Tuning a nanobody against a bacterial HIT protein

The surface this nanobody covers has two parts: a group of loops with exposed hydrophobic and backbone atoms, and a pair of neighboring helices that mix greasy and charged side chains. It belongs to a histidine triad (HIT) protein from Pseudomonadota. All structures here are computed, and every change in binding reflects a model's assessment of the interface rather than a measurement.

Target sequence: MFQLHERLAADTHKLGESRLCDVLLMNDNTWPWVILVPRVSGIREIYELPNEQQQRLLFESSALSEGMMELFGGDKMNVAALGNMVPQLHLHHIVRYQGDPAWPGPVWGKQPPVPYTEEQQASVKAKLQPLLEQLA

Starting nanobody: QVQLVESGGGLVQAGGSLRLSCAASGFTLSVVYVAWYRQAPGKEREWVAAILPLNSGTKYADSVKGRFTISRDNAKNTVYLQMNSLKPEDTAVYYCYVKDGREYWGQGTQVTVSA

Folding the sequences together gives this model.
């Protein structure tokens, strides 16, 4: 039985679901930042997924990345899985801009998160909904 | 319906200041890329400054850095370009630009800087 890790649930707003994944918005409005979590119980690493689901994850990650770059006009996409604290497999997708607060380094450990306002959250959710529908 | 409306242009002497505004409807400007472009007569449209979505920051062309400041008022859904220490070469039509999957342009506002 799949269950989203407590720390992921606490740190994010759920945007919806793709065919394979829960789709989460990181509650840090410094960057457009979306996390995919495959709804597969007990998975910690990509290689633990069946081959078809690994291919589906890559498809969803790539389509999400392309859509986010188009919607937010970024300079680079950062894609990462960092599982030392939260072992449940989750894949970060972060739109990066030259001159953003962490550029050129990774976003982790640079500053405290800045939570979304309700209006910002609603606007970003609305922007992303057509893209999420393509991933179902 | 999406609209971008620029205002604040005019005639000013060199060394003076102007503040341009871009008011939007149909967008939440805080979650989209917003920029100012300008076009002098007989020249290509050139990028001037941008304010990035959310809290990702701002960017400036080298020719305006230190003189121009882009900012956003989320409550008014408006982006501003504060232009200080204006030079005759800043004379142009200034356009508000939004990228949100597509490109959107305002109608432009004329800025004229006399010697």
């Amino acid at each position: 039985m799949f269950q989203l890790h407590e720390r992921l649930a606490a740190d994010t707003h759920k945007l919806g679901e793709s065919r394979l994944c829960d789709v989460l918005l990181m509650n840090d409005n410094t960057w457009p930042w979306v996390i995919l979590v495959p709804r597969v119980s007990g998975i910690r690493e990509i290689y633990e997924l069946p081959n078809e689901q690994q291919q589906r994850l890559l498809f969803e990650s790539s389509a999400l990345s392309e859509g986010m770059m188009e919607l937010f006009g970024g300079d680079k996409m950062n894609v990462a899985a960092l599982g030392n604290m939260v072992p449940q497999l989750h894949l970060h997708h972060i739109v990066r801009y030259q001159g953003d607060p962490a550029w050129p380094g990774p976003v982790w450990g640079k500053q405290p998160p800045v939570p979304y306002t309700e209006e910002q959250q609603a606007s970003v959710k609305a922007k992303l909904q057509p893209l999420l529908e393509q991933l179902a | 319906q999406v609209q971008l409306v620029e205002s604040g242009g005019g005639l000013v002497q060199a060394g003076g200041s102007l503040r341009l505004s871009c008011a939007a409807s149909g967008f939440t400007l805080s979650v989209v890329y917003v920029a100012w472009y300008r076009q002098a007569p007989g020249k290509e449209r050139e990028w001037v400054a941008a304010i990035l979505p959310l809290n990702s920051g701002t960017k400036y062309a080298d020719s305006v850095k230190g003189r121009f400041t882009i900012s956003r008022d989320n409550a008014k859904n408006t982006v501003y370009l504060q232009m200080n220490s204006l030079k005759p070469e800043d004379t142009a039509v200034y356009y508000c630009y939004v990228k949100d999957g597509r490109e959107y342009w305002g109608q432009g506002t004329q800025v004229t800087v006399s010697a």

Residues are numbered sequentially along each chain, without an antibody numbering scheme. At the start, the binder's CDR2 lies across the target's loops, from Asn29 to Tyr97, while CDR1 and CDR3 meet the helices around the target's Glu70 and Lys127. Each variant adds one mutation to the parent, meaning the best design so far.

V31Y in the binder is expected to lower affinity for the target sharply. Val31, in CDR1, nestles against the target's Ser123, Val124 and Lys127. With tyrosine there, no reliable complex emerges. A long aromatic side chain probably cannot fit where a short, branched one sits so close to a helix.

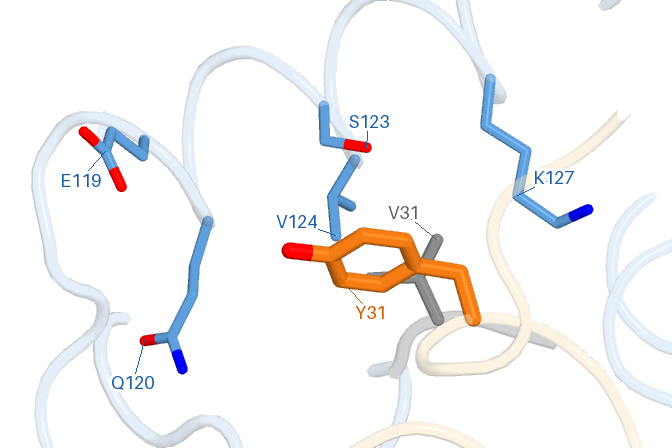
V31Y beside target Glu119, Gln120, Ser123, Val124 and Lys127, with the old side chain gray, the new one orange and the target's residues blue. Only one of the repeated predictions is pictured each time, with dashes for its possible hydrogen bonds; a bond that most other predictions lack is treated as absent in the text.

For G101F, predicted binding is far down. The binder's Gly101, in CDR3, forms a backbone hydrogen bond with the target's Glu70. The phenylalanine variant has no convincing placement, so its contacts cannot tell us what goes wrong.

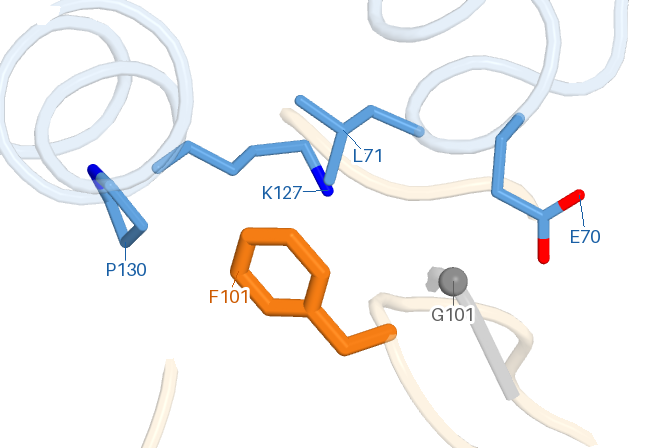
G101F with target Glu70, Leu71, Lys127 and Pro130.

S56R amounts to a large predicted setback. Ser56, in CDR2, hydrogen bonds to the backbone of the target's Thr30 and rests against its Tyr97. Arginine leaves the docking uncertain. A small hydroxyl can tuck in beside a backbone, whereas a long, charged side chain likely has too little room.

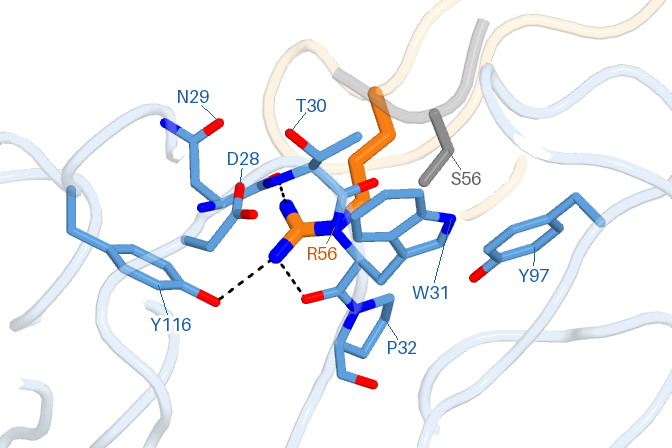
S56R among target Asp28, Asn29, Thr30, Trp31, Pro32, Tyr97 and Tyr116.

P53I is expected to weaken binding greatly. The binder's Pro53 lies against the rings of the target's Phe72 and Tyr97, and the isoleucine variant finds no dependable fit. Both residues are hydrophobic, so the loss may come from proline's compact shape or from the way it restrains the CDR2 backbone.

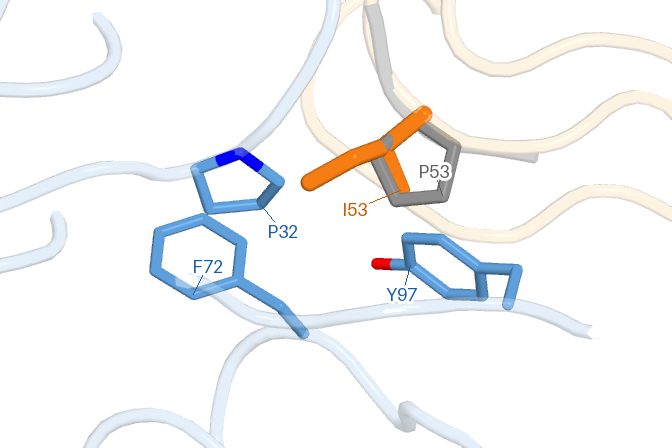
P53I near target Pro32, Phe72 and Tyr97.

The call for N55D is a steep fall in predicted binding. The binder's Asn55 leans on the target's Asn29, and their backbones share a hydrogen bond. Aspartate has nearly the same shape, yet the model can no longer place the binder with confidence. That points to the new negative charge or the missing amide donor.

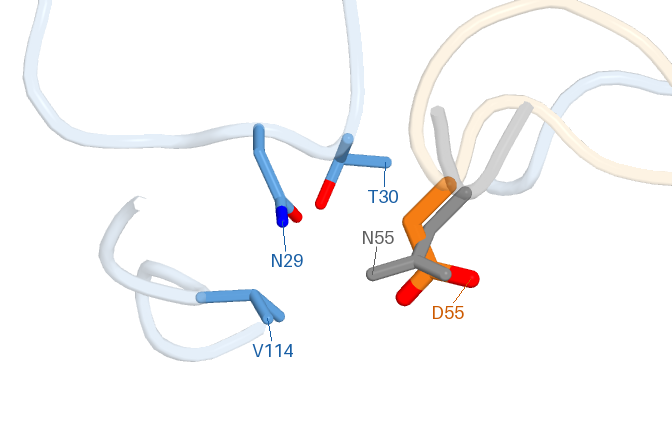
N55D with target Asn29, Thr30 and Val114.

G101W is a predicted improvement. The binder gives up glycine's backbone hydrogen bond to Glu70, but tryptophan spreads across the target's Gly67, Glu70, Leu71 and Leu131 and hydrogen bonds to the backbone of its Lys127. Since phenylalanine fares so poorly here, aromatic bulk alone seems insufficient. The indole offers both a broad face and an NH donor.

CDR1 shifts as well. Thr28 and Val31 lose their respective hydrogen bond and packing with the target's Ser123. Thr28 now meets the target's Glu119, while the binder's Ser30 and Val31 reach its Gln120. This variant becomes the parent.

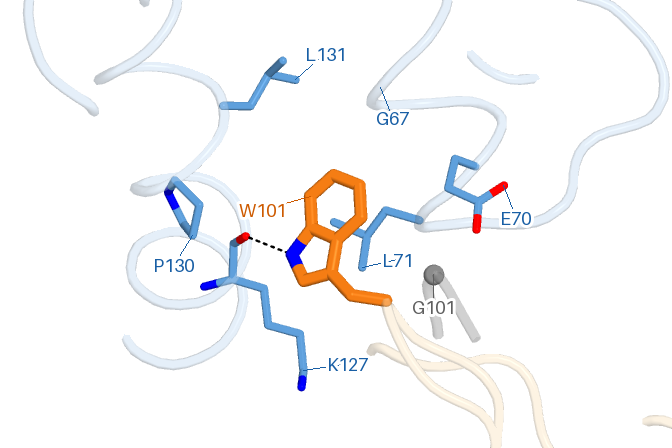
G101W with target Gly67, Glu70, Leu71, Lys127, Pro130 and Leu131.

L52F should cost a great deal of affinity, according to the model. Phenylalanine at this CDR2 position touches the target's Tyr97, just as leucine does, but contacts change elsewhere. The binder's Lys59 loses its salt bridge to the target's Asp75, and CDR1 loses the Thr28 contact with Glu119 and the Ser30 hydrogen bond to Gln120. New packing against the target's Ser123 and Glu70 evidently does not compensate. The larger ring may nudge the whole binder out of position.

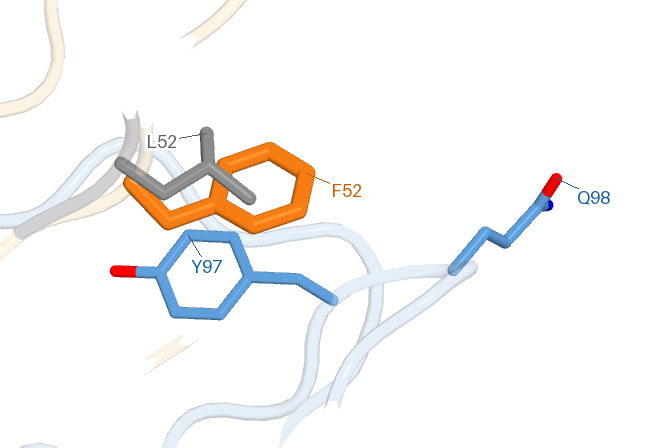
L52F beside target Tyr97 and Gln98.

With N55Q, predicted binding is about flat. In this parent, the binder's Asn55 holds the target's Asn29 through both backbone and side-chain hydrogen bonds. Glutamine keeps the backbone bond and trades the other for packing against Asn29 and Thr30, while the binder's Thr28 slips off Glu119. A longer neutral amide appears acceptable, but the parent keeps asparagine.

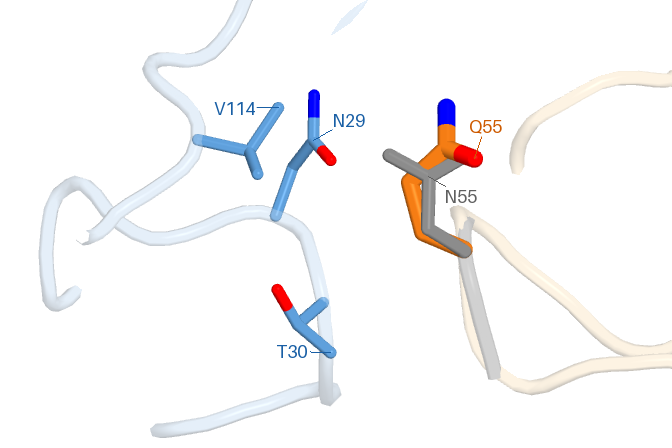
N55Q with target Asn29, Thr30 and Val114.

F27L comes out as a predicted gain. Whether phenylalanine or leucine, this CDR1 residue only grazes the target's Lys127, so the contacts do not explain the result. An effect on how the loop settles is one possibility. The new parent carries both G101W and F27L.

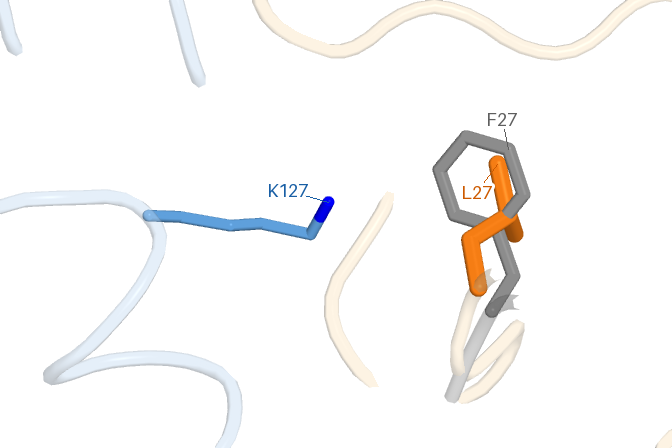
F27L near target Lys127.

W101Y is expected to reduce affinity substantially. Tyrosine keeps tryptophan's hydrogen bond to the backbone of the target's Lys127 and still touches Leu71, but it no longer covers Gly67, Glu70 or Leu131. The binder's Val31, Val32 and Lys99 also lose contacts with the target's Gln120, Lys127 and Glu70 backbone, respectively, although Thr28 and Asn55 pick up some packing. Taken with the phenylalanine result, this suggests the site needs the indole's full breadth, and that a ring with a donor is not enough.

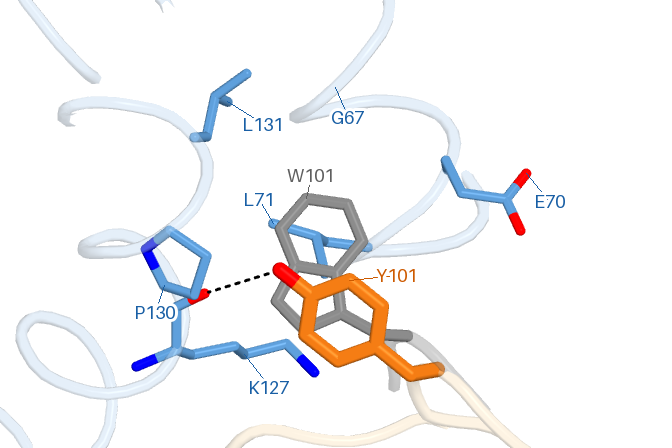
W101Y with target Gly67, Glu70, Leu71, Lys127, Pro130 and Leu131.

The verdict on K99N is that modelled binding drops a long way. Lys99, in CDR3, forms a salt bridge with the target's Glu70 and hydrogen bonds to its backbone. The asparagine variant yields no trustworthy complex, plausibly because it has neither the reach nor the charge to do that job.

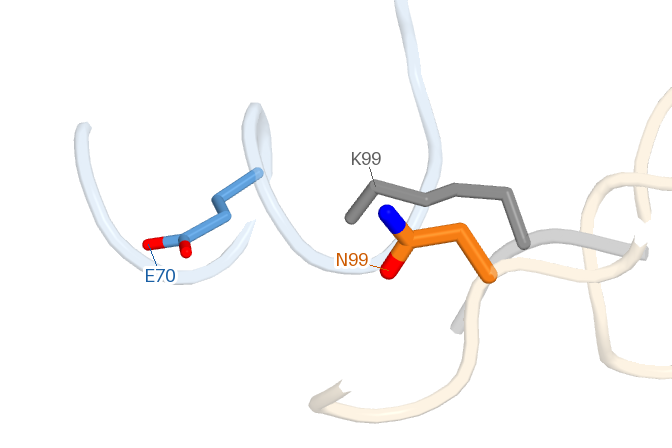
K99N beside target Glu70.

S30N is a major setback in the prediction. In the current parent, the binder's Ser30 only brushes the target's Gln120, whereas asparagine both hydrogen bonds to it and packs against it. These contacts do not account for the decline, and they show that a richer local interaction need not mean a better interface overall.

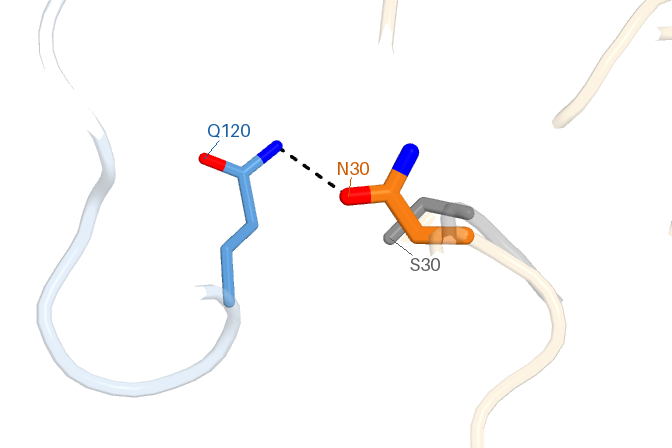
S30N beside target Gln120.

N55D, now on the parent carrying Leu27 and Trp101, is again expected to lower affinity sharply. This time there is a complex to inspect. The backbone hydrogen bond to the target's Asn29 survives, but the side-chain bond disappears. Glutamine also gives up that bond at little predicted cost, so the negative charge is the likelier problem.

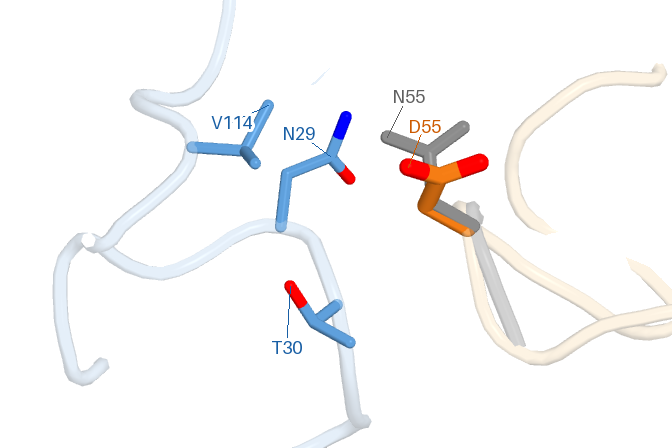
N55D on the current parent, with target Asn29, Thr30 and Val114.

For L54A, computed binding falls heavily. Leu54, in CDR2, fills a space bounded by the target's Asn29, Pro32 and Tyr116. With alanine, the model cannot settle on a binding mode. A methyl group probably leaves too much of this hydrophobic niche empty.

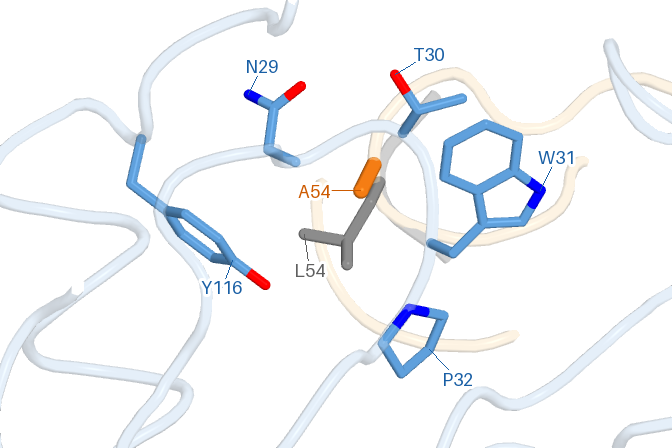
L54A overlaid on the parent's pose, with target Asn29, Thr30, Trp31, Pro32 and Tyr116.

N55F adds up to a large predicted loss. It replaces the binder's amide, which hydrogen bonds to the target's Asn29, with a bulky nonpolar ring, and the resulting complex is too uncertain to read. Together, the variants at this position suggest a preference for a polar but uncharged side chain.

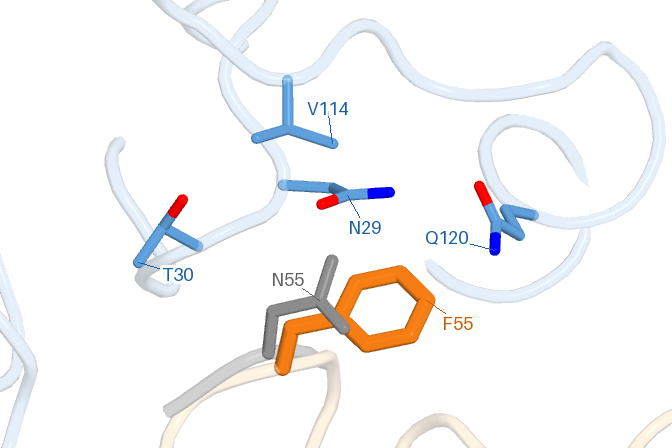
N55F with target Asn29, Thr30, Val114 and Gln120.

The best design overall is the starting nanobody plus F27L and G101W. Its predicted binding is far better than that of the start, though confidence in the modelled interface is only moderate.

Final nanobody: QVQLVESGGGLVQAGGSLRLSCAASGLTLSVVYVAWYRQAPGKEREWVAAILPLNSGTKYADSVKGRFTISRDNAKNTVYLQMNSLKPEDTAVYYCYVKDWREYWGQGTQVTVSA

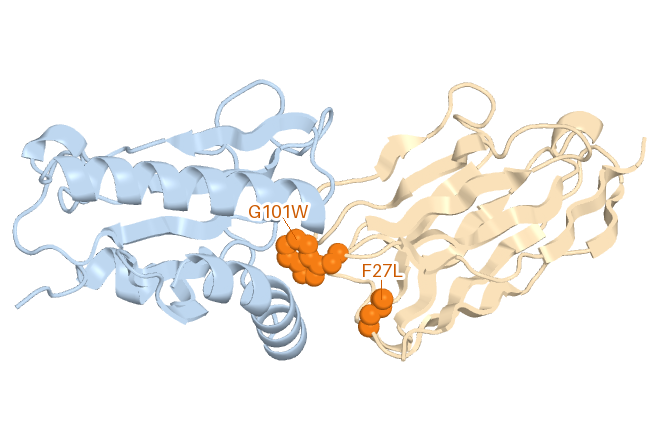
The whole final complex, with the target pale blue, the binder pale orange and the side chains that differ from the start shown as orange spheres.

On the target's helices, the predictions favor tryptophan at binder position 101, covering the patch around Leu71 and Leu131 and bonding to the backbone of Lys127. Next to it, they favor a long, positive side chain at 99 for the target's Glu70. The binder's Asp100 and Lys59 form salt bridges with the target's Lys127 and Asp75, though neither was varied. CDR1 does best with modest side chains: leucine at 27, serine at 30 and valine at 31.

On the target's loops, the predictions favor a closely fitted CDR2, with Leu52 and Pro53 against the target's Tyr97, a full-sized hydrophobe at 54, a neutral amide at 55 and a small hydroxyl at 56. They argue against extra bulk at 30, 31, 52 and 56, replacing the proline at 53, shrinking 54, removing the lysine at 99, putting an acid or an aromatic ring at 55, and using a single ring at 101.